Client: The target is beta-hydroxyacyl-ACP dehydratase from Betaproteobacteria, possibly one domain of it, and the binder is an antibody Fv, with VH and VL each numbered straight along the chain. Everything discussed here, structures and binding outcomes alike, is computed; none of it is measured in an assay.
Target sequence: MTRISFTFEADHPAFAGHFPGRPIVPGVQLLDRVEKIAEFECGPCELKVAKFLSPAGPGELLDLEYSVEDGLLSFEIRCGDRRIATGRFSSRTS
Starting binder, VH and VL: VH: QVQLVQSGAELKKPGSSVKVSCKASGYTSTDYNINWVKQAPGQGLEWIGRIVFRNGATHYNQDFKDKATLTVDKSTNTAYMELSSLRSEDTAVYYCARATVQKFSDWGQGTLVTVSS VL: DIQMTQSPSTLSASVGDRVTITCKASENIETLVSWYQQKPGKAPKLLIYGASKLETGVPSRFSGSGSGTDFTLTISSLQPDDFATYYCGQLWSKDFTFGQGTKVEVK

The predicted pose of the binder on its target:
């Protein structure tokens, strides 16, 4: 189990147009971060499942936990006790 | 204890090839990757590429795409790097290393490859 | 490719000096920078990862800082064991790159 922390600052480009008056980290930005890690760990990979459980806002400290087993990366993103997202990536066979 | 042990020094002629081995021990699974790094005499570190041990998936530095070929043998827990069409500028110490997304934490001892005419 | 530019290339220092080495990335890499020490004939040794996190077993006189594009390795009080070459490396992109190195020599 590996843990990585990150934050989207309030001036992050991802918040432009998403959503005026209530900035929320787009789910695709969260998945993009995890996909880079999955590609590093497993090589070419594909998203198998993603669940977005609650929104993440600007400046919130996000903790990503993941593990890799049999070419499958399983992950969860939290903000403190609040679950933000979960999912899995699997390696493609070449 | 995690260890990466590389094969011994090689003296080669221009135009030949060489295959450097990197044997991993102390790992409990095949869910890791092995990276290769070149260091020419008196020079800095240059990343060559990496291979995912489980499935053999590779990613190369474009500068080494036609020079290096990375393979793995899961039965012996050994990664290999083959350098082809050797030239004098291929003279270097070559390292294998295990990396996570945050760091290169485990390094082999290095293999000197000398190419001389 | 993300270029990592170290300065200085060579640094002359005495035991006890505060040593500062900088590394500049050609684009924003957040904090995905690591620092390595290398002595002649030896493999590189990890000192700092995530820009500022000290690797286990590394003396506390080593520290790292920075985010975005500008990063610094500091040795608060240089010891005889610290005369070596230092490299930064970025792990942000799929194509890893290293700085060209900074040699710390006895003055």

Client: Step 1 makes V101L in VH, in the third heavy-chain loop. Is the variant worth pursuing for binding?

Consultant: Not for binding; the prediction is essentially unchanged, and the parent sequence stays. Val101 of VH packs against Ile4, Ile37 and Phe40 of the target. Leu101 gives those contacts up and only grazes Glu41, while Ala99 of VH picks up packing on Phe40. Both side chains are greasy and similar in size, which may be why so little changes overall.

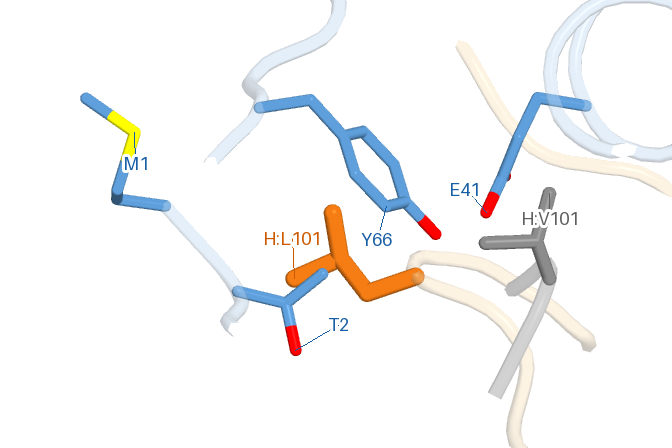
V101L in VH, with the old side chain in gray, the new one in orange and target residues Met1, Thr2, Glu41 and Tyr66 in blue. Only one of the repeated predictions is pictured each time, with dashes for its possible hydrogen bonds; only those that persist from model to model count as bonds in the text.

Client: Step 2 pairs V52Y in the second heavy-chain loop with S93P in the third light-chain loop. Do they bring about stronger binding than that of the parent sequence?

Consultant: Yes, stronger binding is predicted, and the pair is carried forward. Val52 of VH touches only Cys42 of the target. Tyr52 packs along Phe40, Glu41, Cys42 and Gly43, and its side chain hydrogen-bonds to the backbone of Glu39 and Phe40. In VL, Ser93 has no steady contact, whereas Pro93 rests on Lys36, and neighboring Trp92 now packs on Arg33, Lys36 and Ile37. Asn55 of VH loses its hydrogen bond to the Cys42 backbone. Tyrosine's larger, aromatic and partly polar side chain probably suits this stretch better than valine, but the two mutations arrive together, so neither can claim the gain.

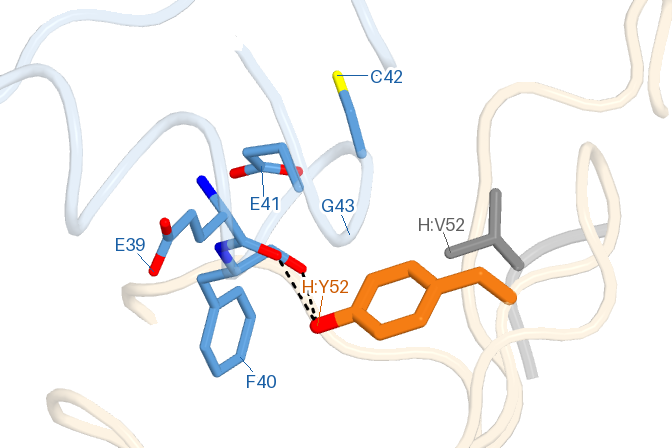
V52Y in VH, beside target residues Glu39, Phe40, Glu41, Cys42 and Gly43.

Client: Step 3 stays in VH, with N33H in the first loop and R54E in the second. Would this variant bind the target less well than the parent sequence?

Consultant: Yes, less well, according to the prediction, so the parent sequence stays. His33 looks like an improvement on its own terms: Asn33 makes only slight contact with Phe40 and Glu41, while His33 packs on both and hydrogen-bonds to the Phe40 backbone. At position 54, Arg packs on Asp70 and Gly71 of the target, and Glu54 holds nothing steadily. A likely reason is charge, since Glu54 brings a negative group toward the negative Asp70. Pro93 of VL also loses Lys36. The step doesn't separate the two mutations.

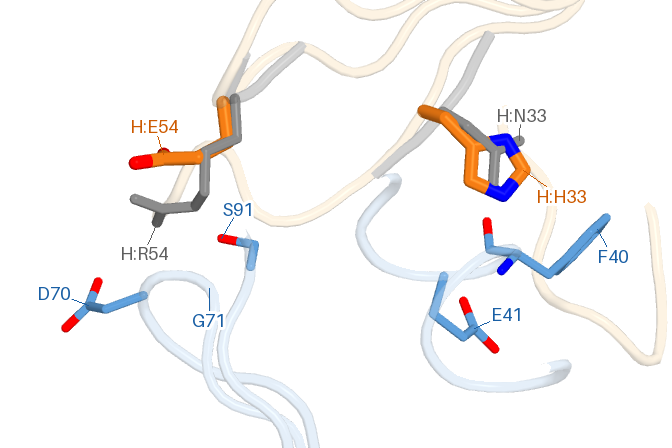
N33H and R54E in VH, with target residues Phe40, Glu41, Asp70, Gly71 and Ser91.

Client: Step 4 combines T100Q and V101Y in the third heavy-chain loop with L91W in the third light-chain loop. Is this binder a worse binder than the parent sequence is?

Consultant: No, it is predicted to bind far better, and it becomes the parent sequence. The largest shift in contacts is at VH position 101. Val101 packs on Ile4 and Phe40, while Tyr101 reaches Thr2, Tyr66, Ser67 and Val68, and its side chain hydrogen-bonds to the Val68 backbone. The loop's own backbone keeps its hydrogen bond to Glu41 at position 101 and adds another at Gln102. Gln100, like Thr100, makes only slight contact. In VL, Trp91 covers Ile37 as well as Phe40, where Leu91 has Phe40 alone. Phe104 of VH gains Phe40 just as Phe96 of VL loses it. Tyrosine can both pack and hydrogen-bond, which plausibly helps, though the step can't apportion credit among three mutations.

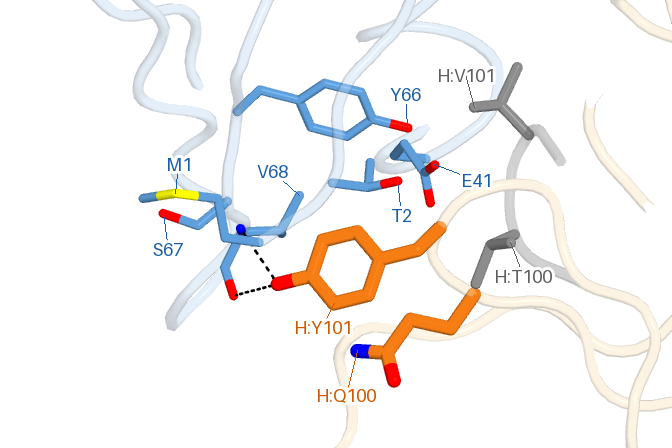
V101Y and T100Q in VH, near target residues Met1, Thr2, Glu41, Tyr66, Ser67 and Val68.

Client: Step 5 is a single mutation, E30L, in the first light-chain loop. Is the variant worth pursuing for binding?

Consultant: Yes, it is predicted to bind better, and it is carried forward. Glu30 of VL forms a salt bridge with Arg33 of the target. Leu30 gives up that charge pairing and packs against the same arginine instead. Because this mutation stands alone, the gain belongs to it. Perhaps packing on the long arginine side chain is worth more here than an exposed salt bridge, but the contacts don't prove that.

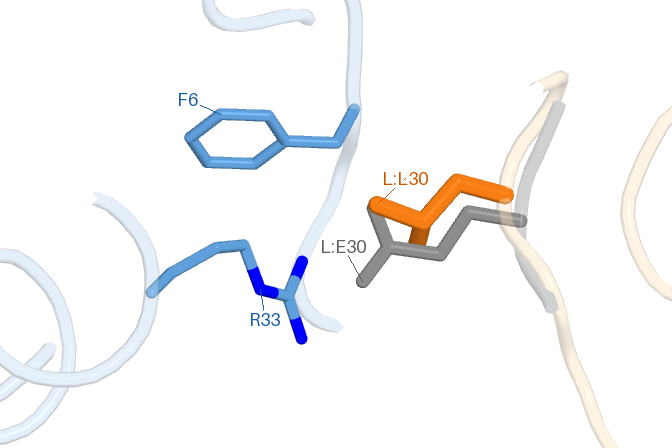
E30L in VL, with target residues Phe6 and Arg33.

Client: Step 6 takes Y101F in the third heavy-chain loop together with L32A in the first light-chain loop. Does it bring about stronger binding than that of the parent sequence?

Consultant: No, binding is predicted to weaken, and the parent sequence stays. Phe101 of VH keeps the packing on Thr2, Tyr66, Ser67 and Val68, and the backbone hydrogen bond to Glu41 survives. What disappears is the side-chain hydrogen bond to the Val68 backbone, because phenylalanine has no hydroxyl. In VL, Leu32 packs on Ile4, and the smaller Ala32 has no steady contact. Either loss could contribute.

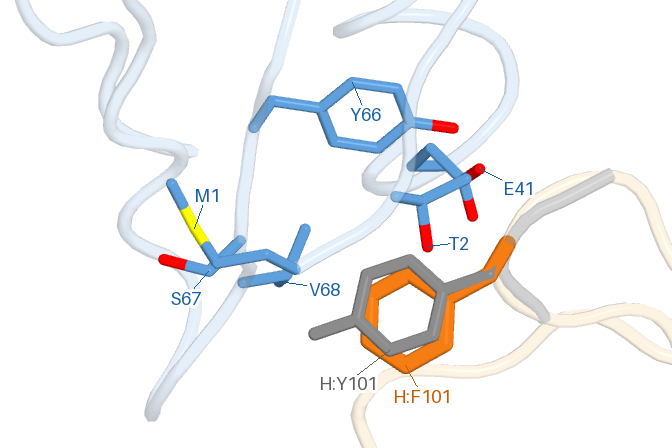
Y101F in VH, against target residues Met1, Thr2, Glu41, Tyr66, Ser67 and Val68.

Client: Step 7 puts D31K in the first heavy-chain loop and R54F in the second. Would this variant bind less well than the parent sequence?

Consultant: Yes, far less well by prediction, so the parent sequence stays. On paper, D31K looks sensible. Asp31 of VH sits close to Asp70, a like charge, and Lys31 forms salt bridges with both Glu69 and Asp70. But Asp31 also hydrogen-bonds to the backbone of Asp70 and Gly71 and packs on Val68, and Lys31 does neither. Phe54 still packs on Asp70 and Gly71, yet lacks Arg54's hydrogen bond to the Asp70 backbone. Tyr101 gains Met1. The lost hydrogen bonds may outweigh the new salt bridges, though the blame can't be divided.

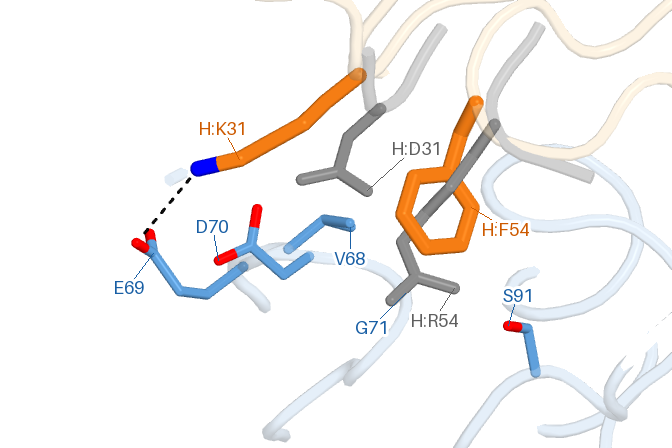
D31K and R54F in VH, facing target residues Val68, Glu69, Asp70, Gly71 and Ser91.

Client: Step 8 makes three mutations in the second heavy-chain loop: Y52N, N55D and A57L. Is this binder a worse binder than the parent sequence is?

Consultant: Yes, it is predicted to bind far worse, and the parent sequence stays. The model can't settle on how this variant sits, so there are no new contacts to read. What is at stake is clear from the parent sequence: Tyr52 packs from Phe40 to Gly43 and hydrogen-bonds to the backbone of Glu39 and Phe40; Asn55 hydrogen-bonds through its side chain to the Arg92 backbone and through its own backbone to Ser94; Ala57 packs on Pro44. Asparagine has no aromatic ring to replace Tyr52's packing, a likely part of the problem, but three mutations are tangled together.

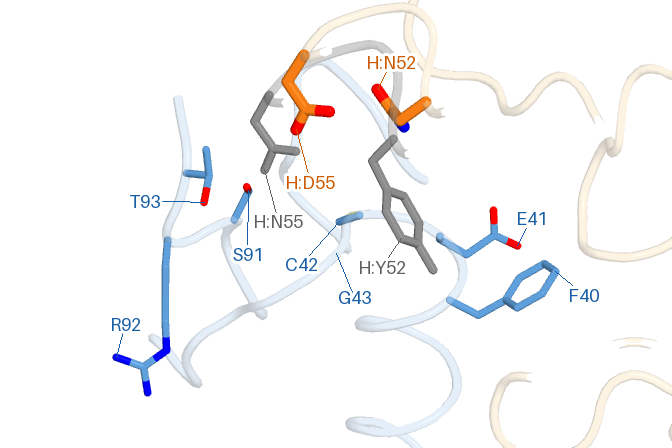
Y52N and N55D in VH, around target residues Phe40, Glu41, Cys42, Gly43, Ser91, Arg92 and Thr93.

Client: Step 9 combines N33G and Y101F in VH with L32F in VL. Is the variant worth pursuing for binding?

Consultant: No, it is predicted to bind worse, and the parent sequence stays. Gly33 has no side chain to keep Asn33's hydrogen bond to the Phe40 backbone. Phe101 again lacks the hydrogen bond to the Val68 backbone, and this time it packs only on Thr2 and Tyr66. Asp31 of VH also loses its packing on Glu69. Phe32 of VL goes the other way, adding Ile37 to Ile4. The lost polar contacts are the likelier cause, but the step doesn't isolate them.

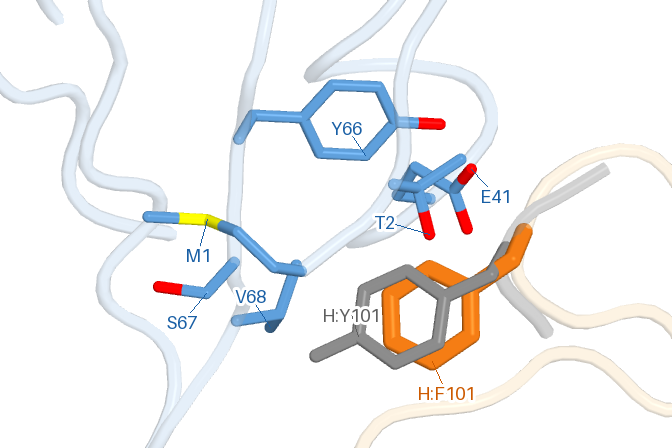
Y101F in VH, with target residues Met1, Thr2, Glu41, Tyr66, Ser67 and Val68.

Client: Step 10 is Q102N alone, in the third heavy-chain loop. Does it bring about stronger binding than that of the parent sequence?

Consultant: No; predicted binding matches the parent sequence, which stays. Gln102 and Asn102 both pack on Ile4 of the target, and both hydrogen-bond to Glu41 through their backbone. Leu30 of VL gains Phe6. Asparagine is a shorter side chain with the same amide group, so a near-neutral result is unsurprising.

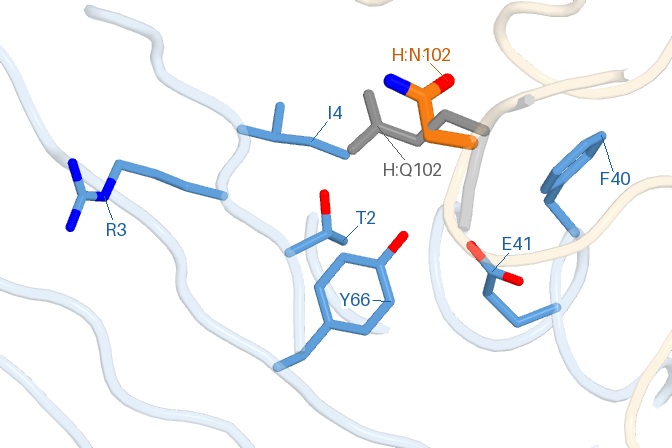
Q102N in VH, near target residues Thr2, Arg3, Ile4, Phe40, Glu41 and Tyr66.

Client: Step 11 works in VL, with L32M in the first loop and W91R in the third. Would this variant bind less well than the parent sequence?

Consultant: No, about as well, the model predicts, and the parent sequence stays. Met32 keeps Ile4 and adds Ile37. Arg91 still packs on Phe40, as Trp91 does. In VH, Tyr101 gains Met1, and Gln102 gains packing on Phe40 and a side-chain hydrogen bond to Glu41. These additions may offset the loss of the tryptophan ring, though a balance between the two mutations can't be ruled out.

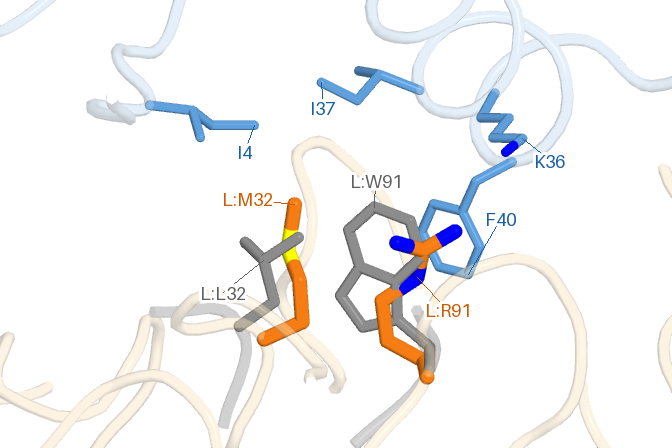
W91R and L32M in VL, beside target residues Ile4, Lys36, Ile37 and Phe40.

Client: Step 12 brings Y52E and R54L in the second heavy-chain loop and P93Y in the third light-chain loop. Is this binder a worse binder than the parent sequence is?

Consultant: Yes, far worse by prediction, and the parent sequence stays. Again the model finds no reliable placement, so only the parent sequence's contacts can guide us. Glu52 replaces the tyrosine that packs on Phe40 through Gly43, Leu54 can't make Arg54's side-chain hydrogen bond to the Asp70 backbone, and Tyr93 replaces the proline resting on Lys36. Glu52 is also negative in a region that contains Glu39 and Glu41, so repulsion is a plausible factor. No single mutation can be blamed.

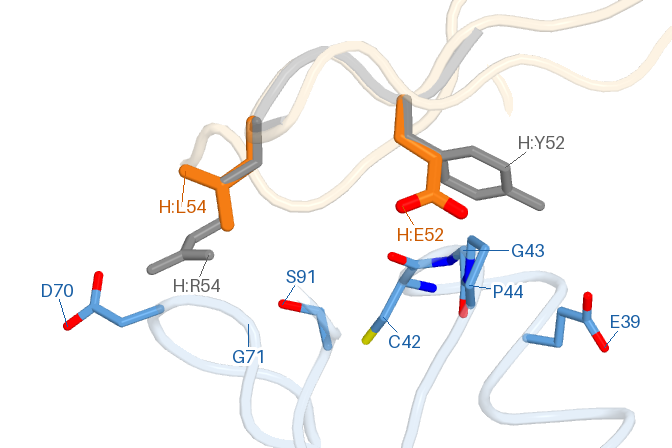
Y52E and R54L in VH, over target residues Glu39, Cys42, Gly43, Pro44, Asp70, Gly71 and Ser91.

Client: Step 13 is L32I alone, in the first light-chain loop. Is the variant worth pursuing for binding?

Consultant: Not for binding; it is predicted to be unchanged, and the parent sequence stays. Leu32 packs on Ile4, and Ile32 has no steady contact with the target, while Leu30 of VL gains Phe6. Since nothing else is mutated, the Ile4 contact appears to contribute little by itself.

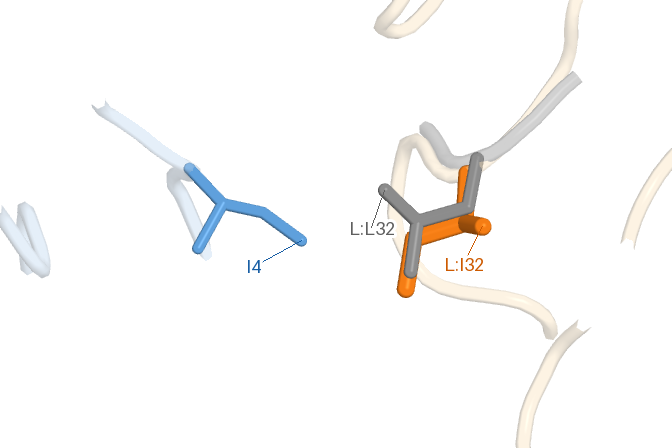
L32I in VL, next to target residue Ile4.

Client: Step 14 combines Y52R and Q102I in VH with P93K in VL. Does it bring about stronger binding than that of the parent sequence?

Consultant: No, binding is predicted to weaken greatly, and the parent sequence stays. The model reaches no dependable placement here either. Arg52 lacks the aromatic ring that packs on Phe40 through Gly43. Ile102 replaces a glutamine that packs on Ile4, and Lys93 replaces the proline on Lys36. Putting one lysine beside another invites repulsion, a possible contributor, but the three effects can't be separated.

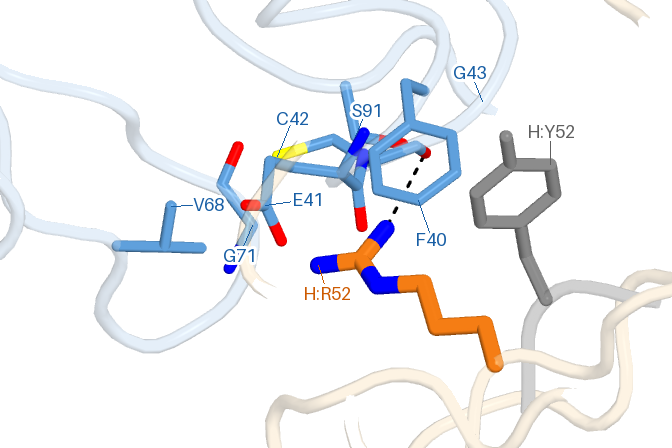
Y52R in VH, by target residues Phe40, Glu41, Cys42, Gly43, Val68, Gly71 and Ser91.

Client: Step 15 makes three mutations in VL: L32Y, W91A and W92Y. Would this variant bind less well than the parent sequence?

Consultant: Yes, far less well, the model predicts, so the parent sequence stays. Trp92 packs on Arg33, Lys36 and Ile37, and Tyr92 keeps only Lys36. Ala91 still touches Phe40, but with far less surface than Trp91 can offer. Tyr32 keeps Ile4 and adds Ile37. In VH, Gln102 gains Phe40 while Tyr101 loses Val68. The shrinking of two tryptophans is the likeliest cause, without showing which matters more.

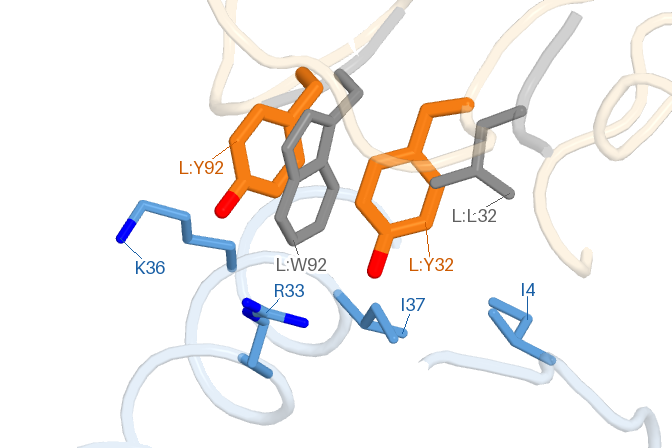
W92Y and L32Y in VL, with target residues Ile4, Arg33, Lys36 and Ile37.

Client: Which design stands at the end, and how does it compare with the start?

Consultant: The one reached at step 5. It carries V52Y, T100Q and V101Y in VH and E30L, L91W and S93P in VL, and it is predicted to bind far better than the starting design.
Final binder, VH and VL: VH: QVQLVQSGAELKKPGSSVKVSCKASGYTSTDYNINWVKQAPGQGLEWIGRIYFRNGATHYNQDFKDKATLTVDKSTNTAYMELSSLRSEDTAVYYCARAQYQKFSDWGQGTLVTVSS VL: DIQMTQSPSTLSASVGDRVTITCKASENILTLVSWYQQKPGKAPKLLIYGASKLETGVPSRFSGSGSGTDFTLTISSLQPDDFATYYCGQWWPKDFTFGQGTKVEVK

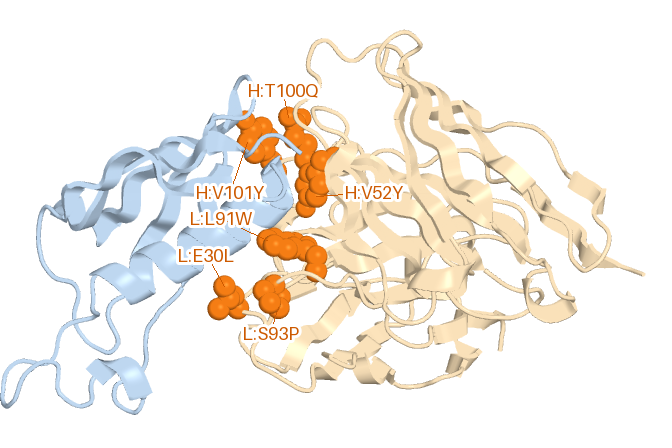
The whole final complex, with the target in pale blue, the binder in pale orange and the side chains that differ from the start as orange spheres.

Client: What does this target want from a binder?

Consultant: The predictions favor a tyrosine at VH 52, lying over Phe40 to Gly43. Asn, Glu and Arg there all come with far weaker predicted binding, though always alongside other mutations. They also favor tyrosine at VH 101, packing near Thr2 and Tyr66 and hydrogen-bonding to the Val68 backbone. Phenylalanine there fares worse twice, each time in company.

Around Asp70 and Gly71, they favor polar side chains that hydrogen-bond to the backbone: Asp31 and Arg54 of VH. Glu, Phe and Leu at 54 all sit in weaker variants, and adding positive charge at 31 doesn't rescue its step. Asn33 and Asn55 of VH make similar backbone hydrogen bonds and look worth keeping, on thinner evidence.

On the VL side, a greasy residue at 30 against Arg33 is the clearest single lesson. A broad aromatic at 92 covers Arg33, Lys36 and Ile37, and a compact proline at 93 suits Lys36, though neither is tested alone. Position 91 seems to accept Trp or Arg, while Ala appears only in a much weaker variant. VL 32 tolerates Ile, and VH 102 tolerates Asn, so those are places for freedom rather than gains.

What to avoid, on these predictions, is swapping out Tyr52, trading Arg54 for an acidic or greasy residue, or judging a mutation by its new contacts alone: His33 and Lys31 both gain contacts in variants that are predicted to bind worse.